Biochemist: The target is a cyclic nucleotide-binding domain-containing protein from unclassified Candidatus Tectomicrobia, possibly a single domain of it: MDKLECVARIPLFEGFPQRLLKKIGALCVERNYQANEVICREGTTGLGLFFIVEGWVEVFGTSRAGREKSLALLGPGEMFGEMMILDNHPRSASVRSMQPATCYLMPQWDFKRLLKDYPEIAVKMLPTLVKRIRELDKAMVG

The starting binder is an antibody Fv: VH: EVQLLESGGGLVQPGGSLRLSCAASGFTLGIYAMSWVRQAPGKGLEWVSAIYNSGASTYYADSVKGRFTISRDNSKNTLYLQMNSLRAEDTAVYYCAKSEHSRFVLDFWGQGTLVTVSS VL: DIQMTQSPSSLSASVGDRVTITCRASQSKNSIINWYQQKPGKAPKLLIYAGKYLASGVPSRFSGSGSGTDFTLTISSLQPEDFATYYCQQQGSYSSTFGQGTKVEIK

Structure prediction before any mutation:
Amino acid sequence: MDKLECVARIPLFEGFPQRLLKKIGALCVERNYQANEVICREGTTGLGLFFIVEGWVEVFGTSRAGREKSLALLGPGEMFGEMMILDNHPRSASVRSMQPATCYLMPQWDFKRLLKDYPEIAVKMLPTLVKRIRELDKAMVG
Amino acid sequence: EVQLLESGGGLVQPGGSLRLSCAASGFTLGIYAMSWVRQAPGKGLEWVSAIYNSGASTYYADSVKGRFTISRDNSKNTLYLQMNSLRAEDTAVYYCAKSEHSRFVLDFWGQGTLVTVSS
Amino acid sequence: DIQMTQSPSSLSASVGDRVTITCRASQSKNSIINWYQQKPGKAPKLLIYAGKYLASGVPSRFSGSGSGTDFTLTISSLQPEDFATYYCQQQGSYSSTFGQGTKVEIK
């Protein structure tokens, strides 16, 4: 599957014209991971936003007791790393591949510029952020 | 508490159409991926369709692609399956199911609604 | 679509037995496997997700393992409430496939 086809399948970019999809693809760098490889570590500053093209990854964090806790499984078309870019704070969770995976990395600078030029992308991110907020509220109550 | 209630099943002739509904309560349906899964009488489970939790992205099994349309109405907290050009092999109990952990992990299921396609 | 083949299609066992059910994916090396239990007249219930994690409220006698194309569900000590049909489910990129099921019956 070529890069344009992969970008077009990402829900965040659904409905964008081909010219914009090509521009978005040009901002992305392909990254390949083996199974069980850590992609992002909690507490580090990240380089950008990841979009999953192939494979599944696990988002995990450290509980107050110091144990790893699985928070989510993300698959093709999904993204991670967005919260650090939006609020410029260190990563709140770690990410590792569960099987061989391919991601597109959009560098932080390029993504911020893309949002400035196309603010409708930010609107499309809101449902994902709301889901994260509700899941955090559920974990706090429990 | 989480509840899913399917409705709209019934008897329909081949070539006909039917629309299934799944009313959700105890969670906001629109922020979770949702699936339809069917089970023909005496047979196993067959995944039919899913709707992604963000945007309008929808996915279908090859056996129903082009004939079935999954949708949701967030104001009614309700999932739908529009079934067109129905065939005898579409006869099944249809379950709606909520995702958790990932978009295909189905942690809560409704009780199902029976669709019978026969002459 | 990827085919998921469960083995055996049925088995008879006694309370206290160790039961192992296998699931084979036809071609995919990127499969993530989930497991479900279904009792007669009831909707399926999630048991195991991502090959190894127990769903909420599932007893620790259930476990999952496997890699590549071969995956297993194990019940370490079968209980009366475990007589049911078990399904594996593969998560693809944009679709999902269930195995045909394994019926566990009382001996």
């Amino acid at each position: 599957m070529d890069k344009l086809e992969c970008v077009a399948r990402i829900p965040l970019f659904e409905g964008f014209p081909q010219r914009l999809l090509k521009k978005i693809g040009a901002l992305c760098v392909e990254r390949n991971y083996q199974a069980n490889e850590v992609i992002c570590r909690e507490g580090t500053t990240g380089l950008g936003l990841f979009f999953i093209v192939e494979g599944w990854v696990e988002v995990f964090g450290t509980s107050r007791a110091g144990r790893e806790k699985s928070l989510a499984l993300l698959g093709p078309g999904e993204m991670f790393g967005e919260m650090m870019i939006l609020d410029n704070h260190p990563r709140s969770a770690s990410v590792r591949s569960m099987q061989p995976a391919t991601c597109y990395l959009m560098p932080q600078w390029d993504f911020k510029r893309l949002l400035k030029d196309y603010p409708e992308i930010a609107v499309k991110m809101l449902p994902t952020l709301v889901k994260r907020i509700r899941e955090l509220d559920k974990a706090m109550v429990g | 508490e989480v509840q899913l209630l399917e409705s709209g099943g019934g008897l329909v002739q081949p070539g006909g159409s039917l629309r299934l509904s799944c009313a959700a309560s105890g969670f906001t349906l629109g922020i979770y991926a949702m699936s339809w899964v069917r089970q023909a009488p005496g047979k196993g489970l067959e995944w039919v369709s899913a709707i992604y939790n963000s945007g309008a992205s929808t996915y279908y099994a090859d056996s129903v692609k082009g004939r079935f349309t999954i949708s949701r109405d967030n104001s009614k907290n309700t999932l739908y399956l529009q079934m067109n050009s129905l065939r005898a092999e579409d006869t099944a109990v249809y379950y709606c199911a909520k995702s958790e952990h990932s978009r295909f992990v189905l942690d809560f299921w409704g009780q199902g609604t029976l669709v019978t396609v026969s002459s | 679509d990827i085919q998921m083949t469960q083995s055996p299609s049925s088995l008879s066992a006694s309370v206290g037995d160790r039961v192992t059910i296998t699931c084979r994916a036809s071609q995919s090396k990127n499969s993530i496997i989930n497991w479900y239990q279904q009792k007669p007249g009831k909707a399926p219930k999630l048991l195991i997700y991502a090959g190894k994690y127990l769903a909420s409220g599932v007893p620790s006698r259930f476990s999952g393992s496997g890699s590549g194309t071969d995956f297993t569900l194990t019940i370490s000590s079968l209980q009366p409430e475990d007589f049911a049909t078990y399904y594996c489910q593969q998560q693809g990129s944009y679709s999902s496939t269930f195995g045909q099921g394994t019926k566990v019956e009382i001996k």

Where do they meet?

Structural biologist: The structures here, and the binding effects inferred from them, are computed rather than measured. HC and LC mark the antibody's heavy and light chains, and numbering is sequential along each chain.

Target Trp56 is surrounded by HC Ser102, Arg103 and Phe104 and LC Ile32 and Gln91. HC Arg103 also forms a salt bridge with target Glu78, while HC His101 makes a main-chain hydrogen bond with target Leu73. LC Tyr53 meets target Glu58 and Ser70, LC Tyr94 lies against target Arg9 and Pro76, and HC Tyr52 rests on target Pro11.

Biochemist: Each step is compared with the parent, the best design so far. What does LC Y94E do?

Structural biologist: It gives a far poorer predicted binder, so the parent stays. The variant has no reliable modelled pose, so I cannot assign contacts to the glutamate. Removing this CDR-L3 ring from target Arg9 and Pro76 is a plausible cause.

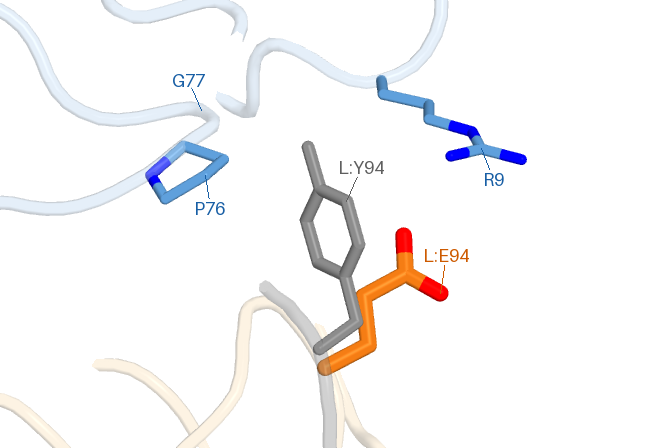
LC Y94E is shown with the old side chain in gray, the new one in orange, and target Arg9, Pro76 and Gly77 in blue. Each close-up shows one of several predicted models, with close polar atoms joined by dashes; some don't hold up in repeat predictions, and the text doesn't count them.

Biochemist: And a small, neutral replacement, LC Y94S?

Structural biologist: That is predicted to bind much more weakly too, and is dropped. Again the complex cannot be placed with confidence. Since serine is uncharged, the missing ring seems a better explanation for both results than negative charge.

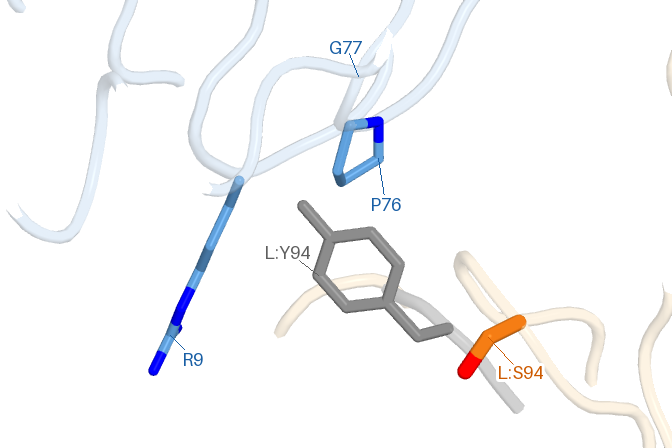
LC Y94S is shown beside target Arg9, Pro76 and Gly77.

Biochemist: What about HC S54R, in CDR-H2?

Structural biologist: Predicted binding is essentially unchanged, and serine stays. It only grazes target Pro11, Pro127 and Thr128, and arginine likewise skims target Thr128 and Lys131. The longer side chain appears to find no firm partner.

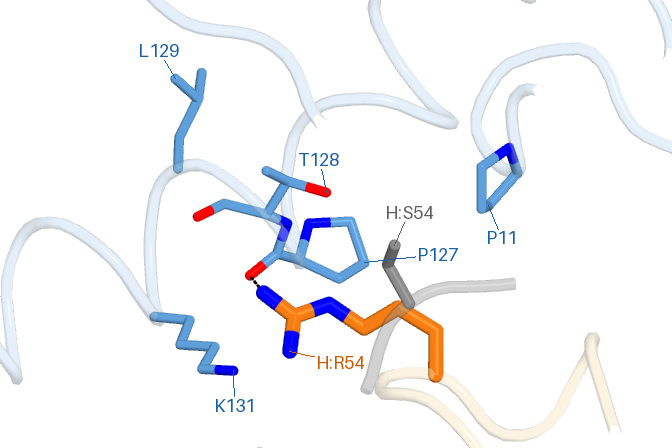
HC S54R is shown with target Pro11, Pro127, Thr128 and Lys131.

Biochemist: How does LC Y94D fare?

Structural biologist: It is a poorer predicted binder and is not kept. Aspartate forms a salt bridge with target Arg9 but gives up tyrosine's packing against that residue and Pro76. Elsewhere, HC Tyr52 loses its contact with target Pro11, and HC Phe104 with target Trp56. Pairing the charges apparently does not repay the lost packing.

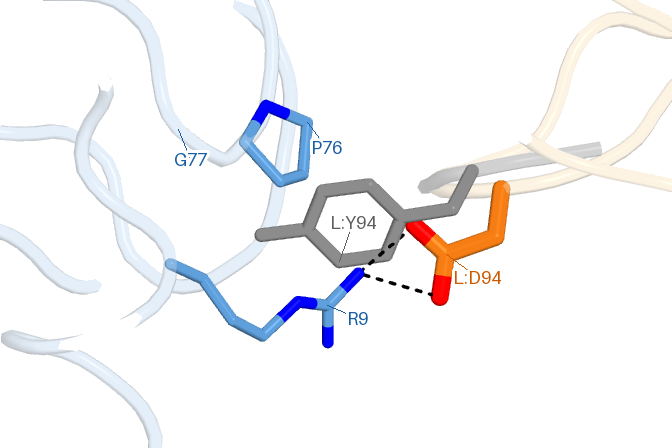
LC Y94D appears with target Arg9, Pro76 and Gly77.

Biochemist: What happens with LC Y53H, in CDR-L2?

Structural biologist: It is predicted to bind about as well as the parent, which stays. Histidine preserves the hydrogen bond to target Glu58 without tyrosine's packing against target Glu58 and Ser70. That suggests the polar contact matters more here.

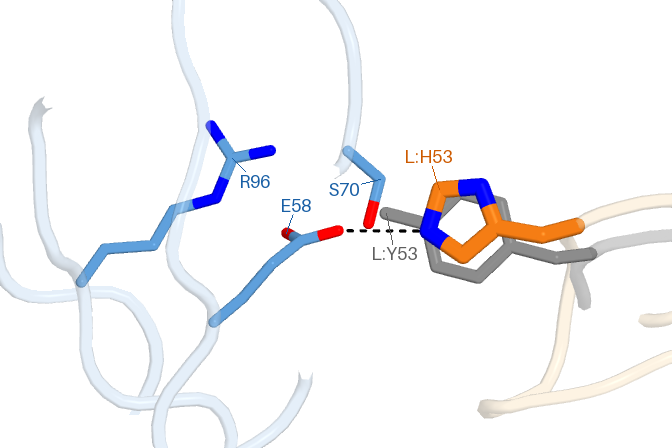
LC Y53H is drawn with target Glu58, Ser70 and Arg96.

Biochemist: And HC Y52Q, in CDR-H2?

Structural biologist: This is a better predicted binder and becomes the parent. Tyrosine lay against target Pro11, whereas glutamine only brushes target Glu78. Meanwhile HC Tyr32 gains a hydrogen bond to target Lys138, and HC Ser54 settles against target Pro127. The benefit may be indirect, with removal of the ring letting nearby loops sit differently.

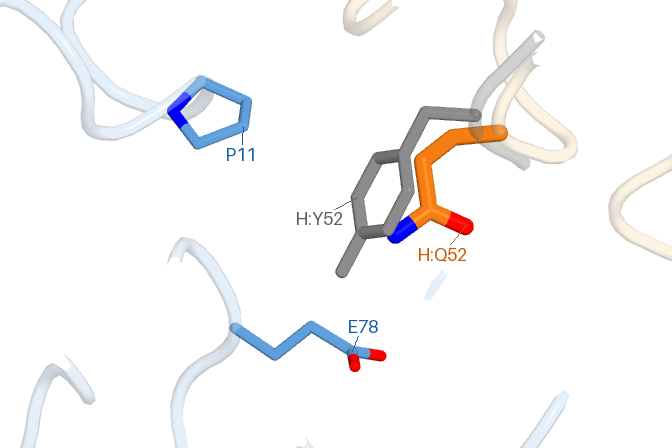
HC Y52Q is shown with target Pro11 and Glu78.

Biochemist: On that parent, what does LC Y53F do?

Structural biologist: The design is predicted to bind more weakly, so tyrosine stays. Phenylalanine still lies against target Glu58 and Ser70, but lacks the hydroxyl that hydrogen-bonds to Glu58. Together with histidine, which kept the bond and lost the packing, this points to a need for a donor facing that carboxylate.

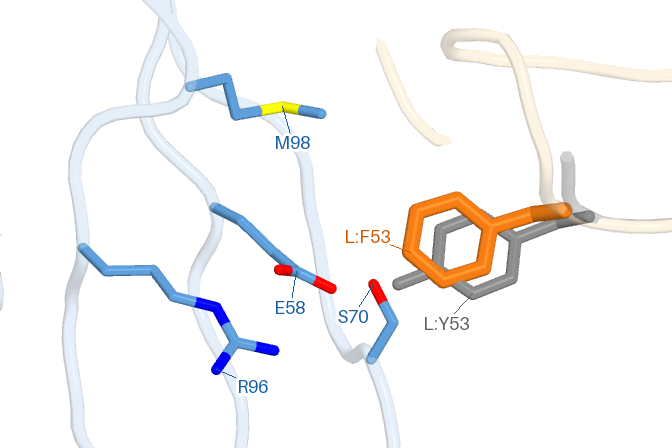
LC Y53F appears with target Glu58, Ser70, Arg96 and Met98.

Biochemist: What about a positive charge, LC Y94K?

Structural biologist: It is a much poorer predicted binder and is discarded. No dependable pose emerges to compare with tyrosine's contacts at target Arg9 and Pro76. Repulsion from that arginine could contribute, but loss of the ring is what lysine shares with the earlier replacements here.

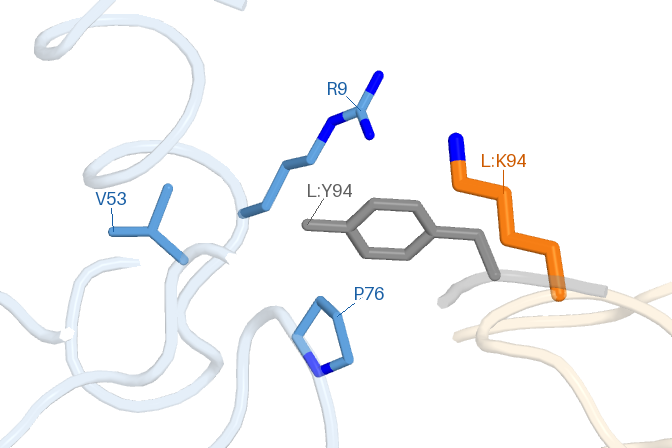
LC Y94K is drawn with target Arg9, Val53 and Pro76.

Biochemist: How about HC E100Y, in CDR-H3?

Structural biologist: It is predicted to bind more tightly, so the parent now carries HC Y52Q/E100Y. The glutamate, close to the like-charged target Glu135 in the starting design, had a salt bridge with target Lys138 going into this step. Tyrosine hardly reaches that lysine, so its own contacts do not explain the gain.

Next door, HC His101 gains a hydrogen bond to target Ser70 and packing against target Ala72 and Leu73. This closer fit along the strand may outweigh losing the salt bridge, along with the contacts of HC Ser54 with target Pro127 and HC Ser102 with target Trp56.

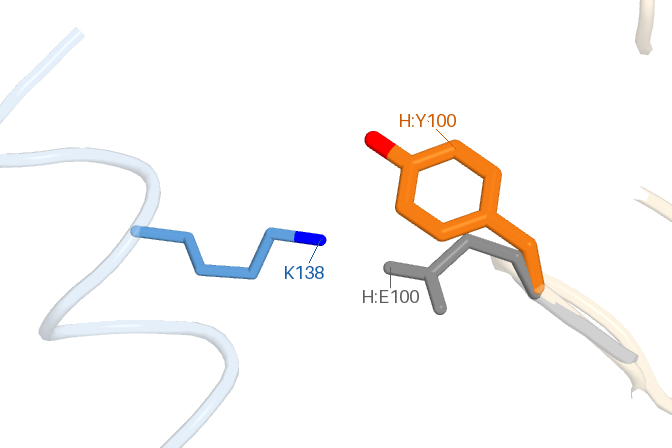
HC E100Y is shown beside target Lys138.

Biochemist: What does LC Y94F do?

Structural biologist: Predicted binding holds level, and the parent stays. In this parent, tyrosine hydrogen-bonds to target Arg9 and rests on target Pro76; phenylalanine keeps only the proline contact. LC Lys29 also gains a salt bridge with target Glu54, while HC Ile31 comes away from target Arg134. Aromatic faces fit well against proline, and I infer that the ring matters more than the hydroxyl here, the reverse of LC Tyr53.

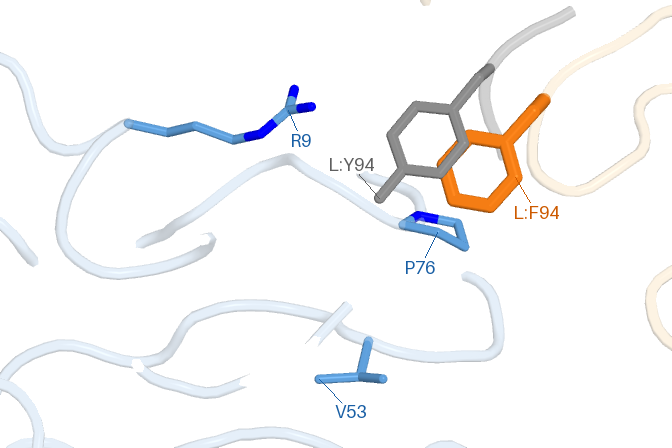
LC Y94F appears with target Arg9, Val53 and Pro76.

Biochemist: And HC S54H?

Structural biologist: It makes no appreciable difference to predicted binding and is not adopted. Serine has no consistent target contact in this parent, while histidine reaches target Pro11. As with arginine, extra bulk at this position seems to offer little.

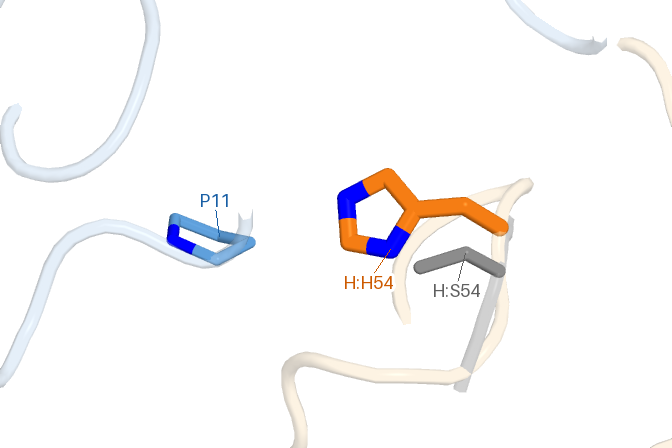
HC S54H is drawn beside target Pro11.

Biochemist: What comes of HC H101W?

Structural biologist: A poorer predicted binder, so histidine stays. Tryptophan retains the hydrogen bond to target Ser70, the packing against target Ala72 and Leu73, and the main-chain bond to Leu73. The losses are in light-chain packing: LC Ile32 with target Met98, LC Tyr53 with target Glu58, and LC Gln91 with target Trp56. The larger ring may fit at its neighbours' expense.

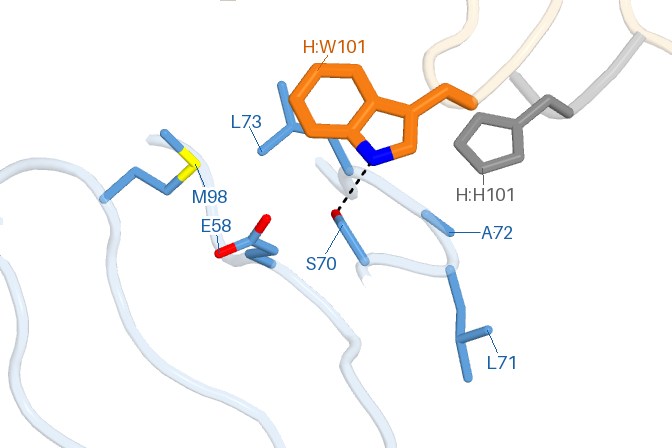
HC H101W is shown with target Glu58, Ser70, Leu71, Ala72, Leu73 and Met98.

Biochemist: And HC H101M?

Structural biologist: This too is predicted to bind more weakly and is set aside. Methionine lies along target Ser70 through Leu73 and keeps the main-chain bond, and HC Ser102 regains contact with target Trp56. However, histidine's hydrogen bond to target Ser70 is gone, and the added packing apparently cannot replace it.

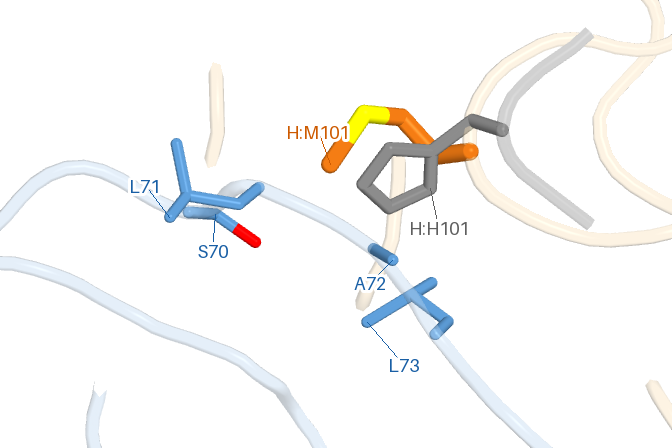
HC H101M appears with target Ser70, Leu71, Ala72 and Leu73.

Biochemist: What about HC A56V, in CDR-H2?

Structural biologist: Its predicted binding is on a par with the parent's, so alanine stays. Alanine makes only glancing contact with target Pro11 and Glu14. Valine sits against Glu14, but LC Tyr94 loses its hydrogen bond to target Arg9. These changes may cancel, or both may be minor.

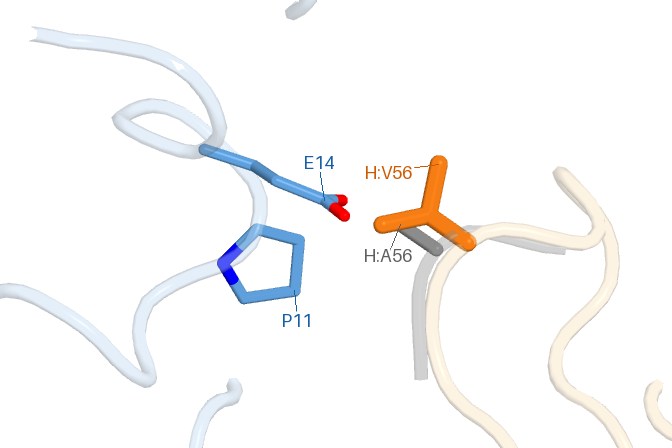
HC A56V is drawn with target Pro11 and Glu14.

Biochemist: Which design is best overall?

Structural biologist: HC Y52Q/E100Y, with the light chain unchanged. It is a better predicted binder than the starting design, although confidence in its modelled interface is moderate.

Its sequence is: VH: EVQLLESGGGLVQPGGSLRLSCAASGFTLGIYAMSWVRQAPGKGLEWVSAIQNSGASTYYADSVKGRFTISRDNSKNTLYLQMNSLRAEDTAVYYCAKSYHSRFVLDFWGQGTLVTVSS VL: DIQMTQSPSSLSASVGDRVTITCRASQSKNSIINWYQQKPGKAPKLLIYAGKYLASGVPSRFSGSGSGTDFTLTISSLQPEDFATYYCQQQGSYSSTFGQGTKVEIK

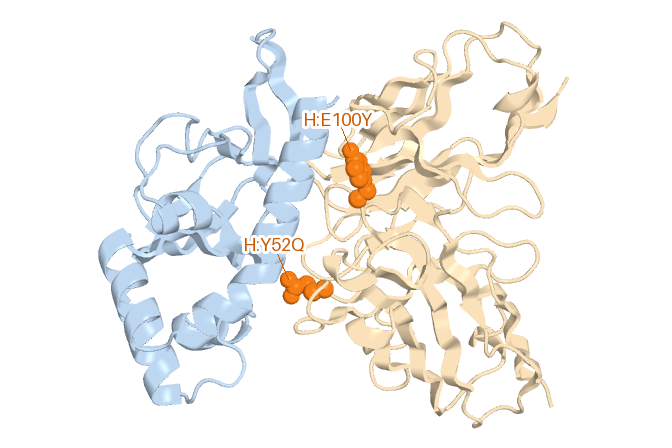
The final complex is shown with the target in pale blue, the binder in pale orange, and the HC Y52Q/E100Y side chains as orange spheres.

Biochemist: So what does this target want from a binder?

Structural biologist: The predictions favor covering target Trp56 with HC Arg103 and Phe104 and LC Ile32 and Gln91, with the arginine also paired to target Glu78. Those positions were never varied, so their roles rest on modelled contacts alone.

The replacements give firmer guidance elsewhere. LC position 94 favors an aromatic ring against target Pro76, either tyrosine or phenylalanine; avoid serine and the charged residues tried there. LC position 53 favors a hydrogen-bond donor for target Glu58, such as tyrosine or histidine, over phenylalanine. HC position 101 favors histidine, which bonds to target Ser70 and fits against Ala72 and Leu73, while tryptophan seems too bulky and methionine lacks that bond.

Glutamine at HC position 52 and tyrosine at HC position 100 are favored, apparently for how they let other residues settle. Enlarging HC positions 54 and 56 brings no predicted gain. An added contact or salt bridge is therefore best judged by what happens to the rest of the interface.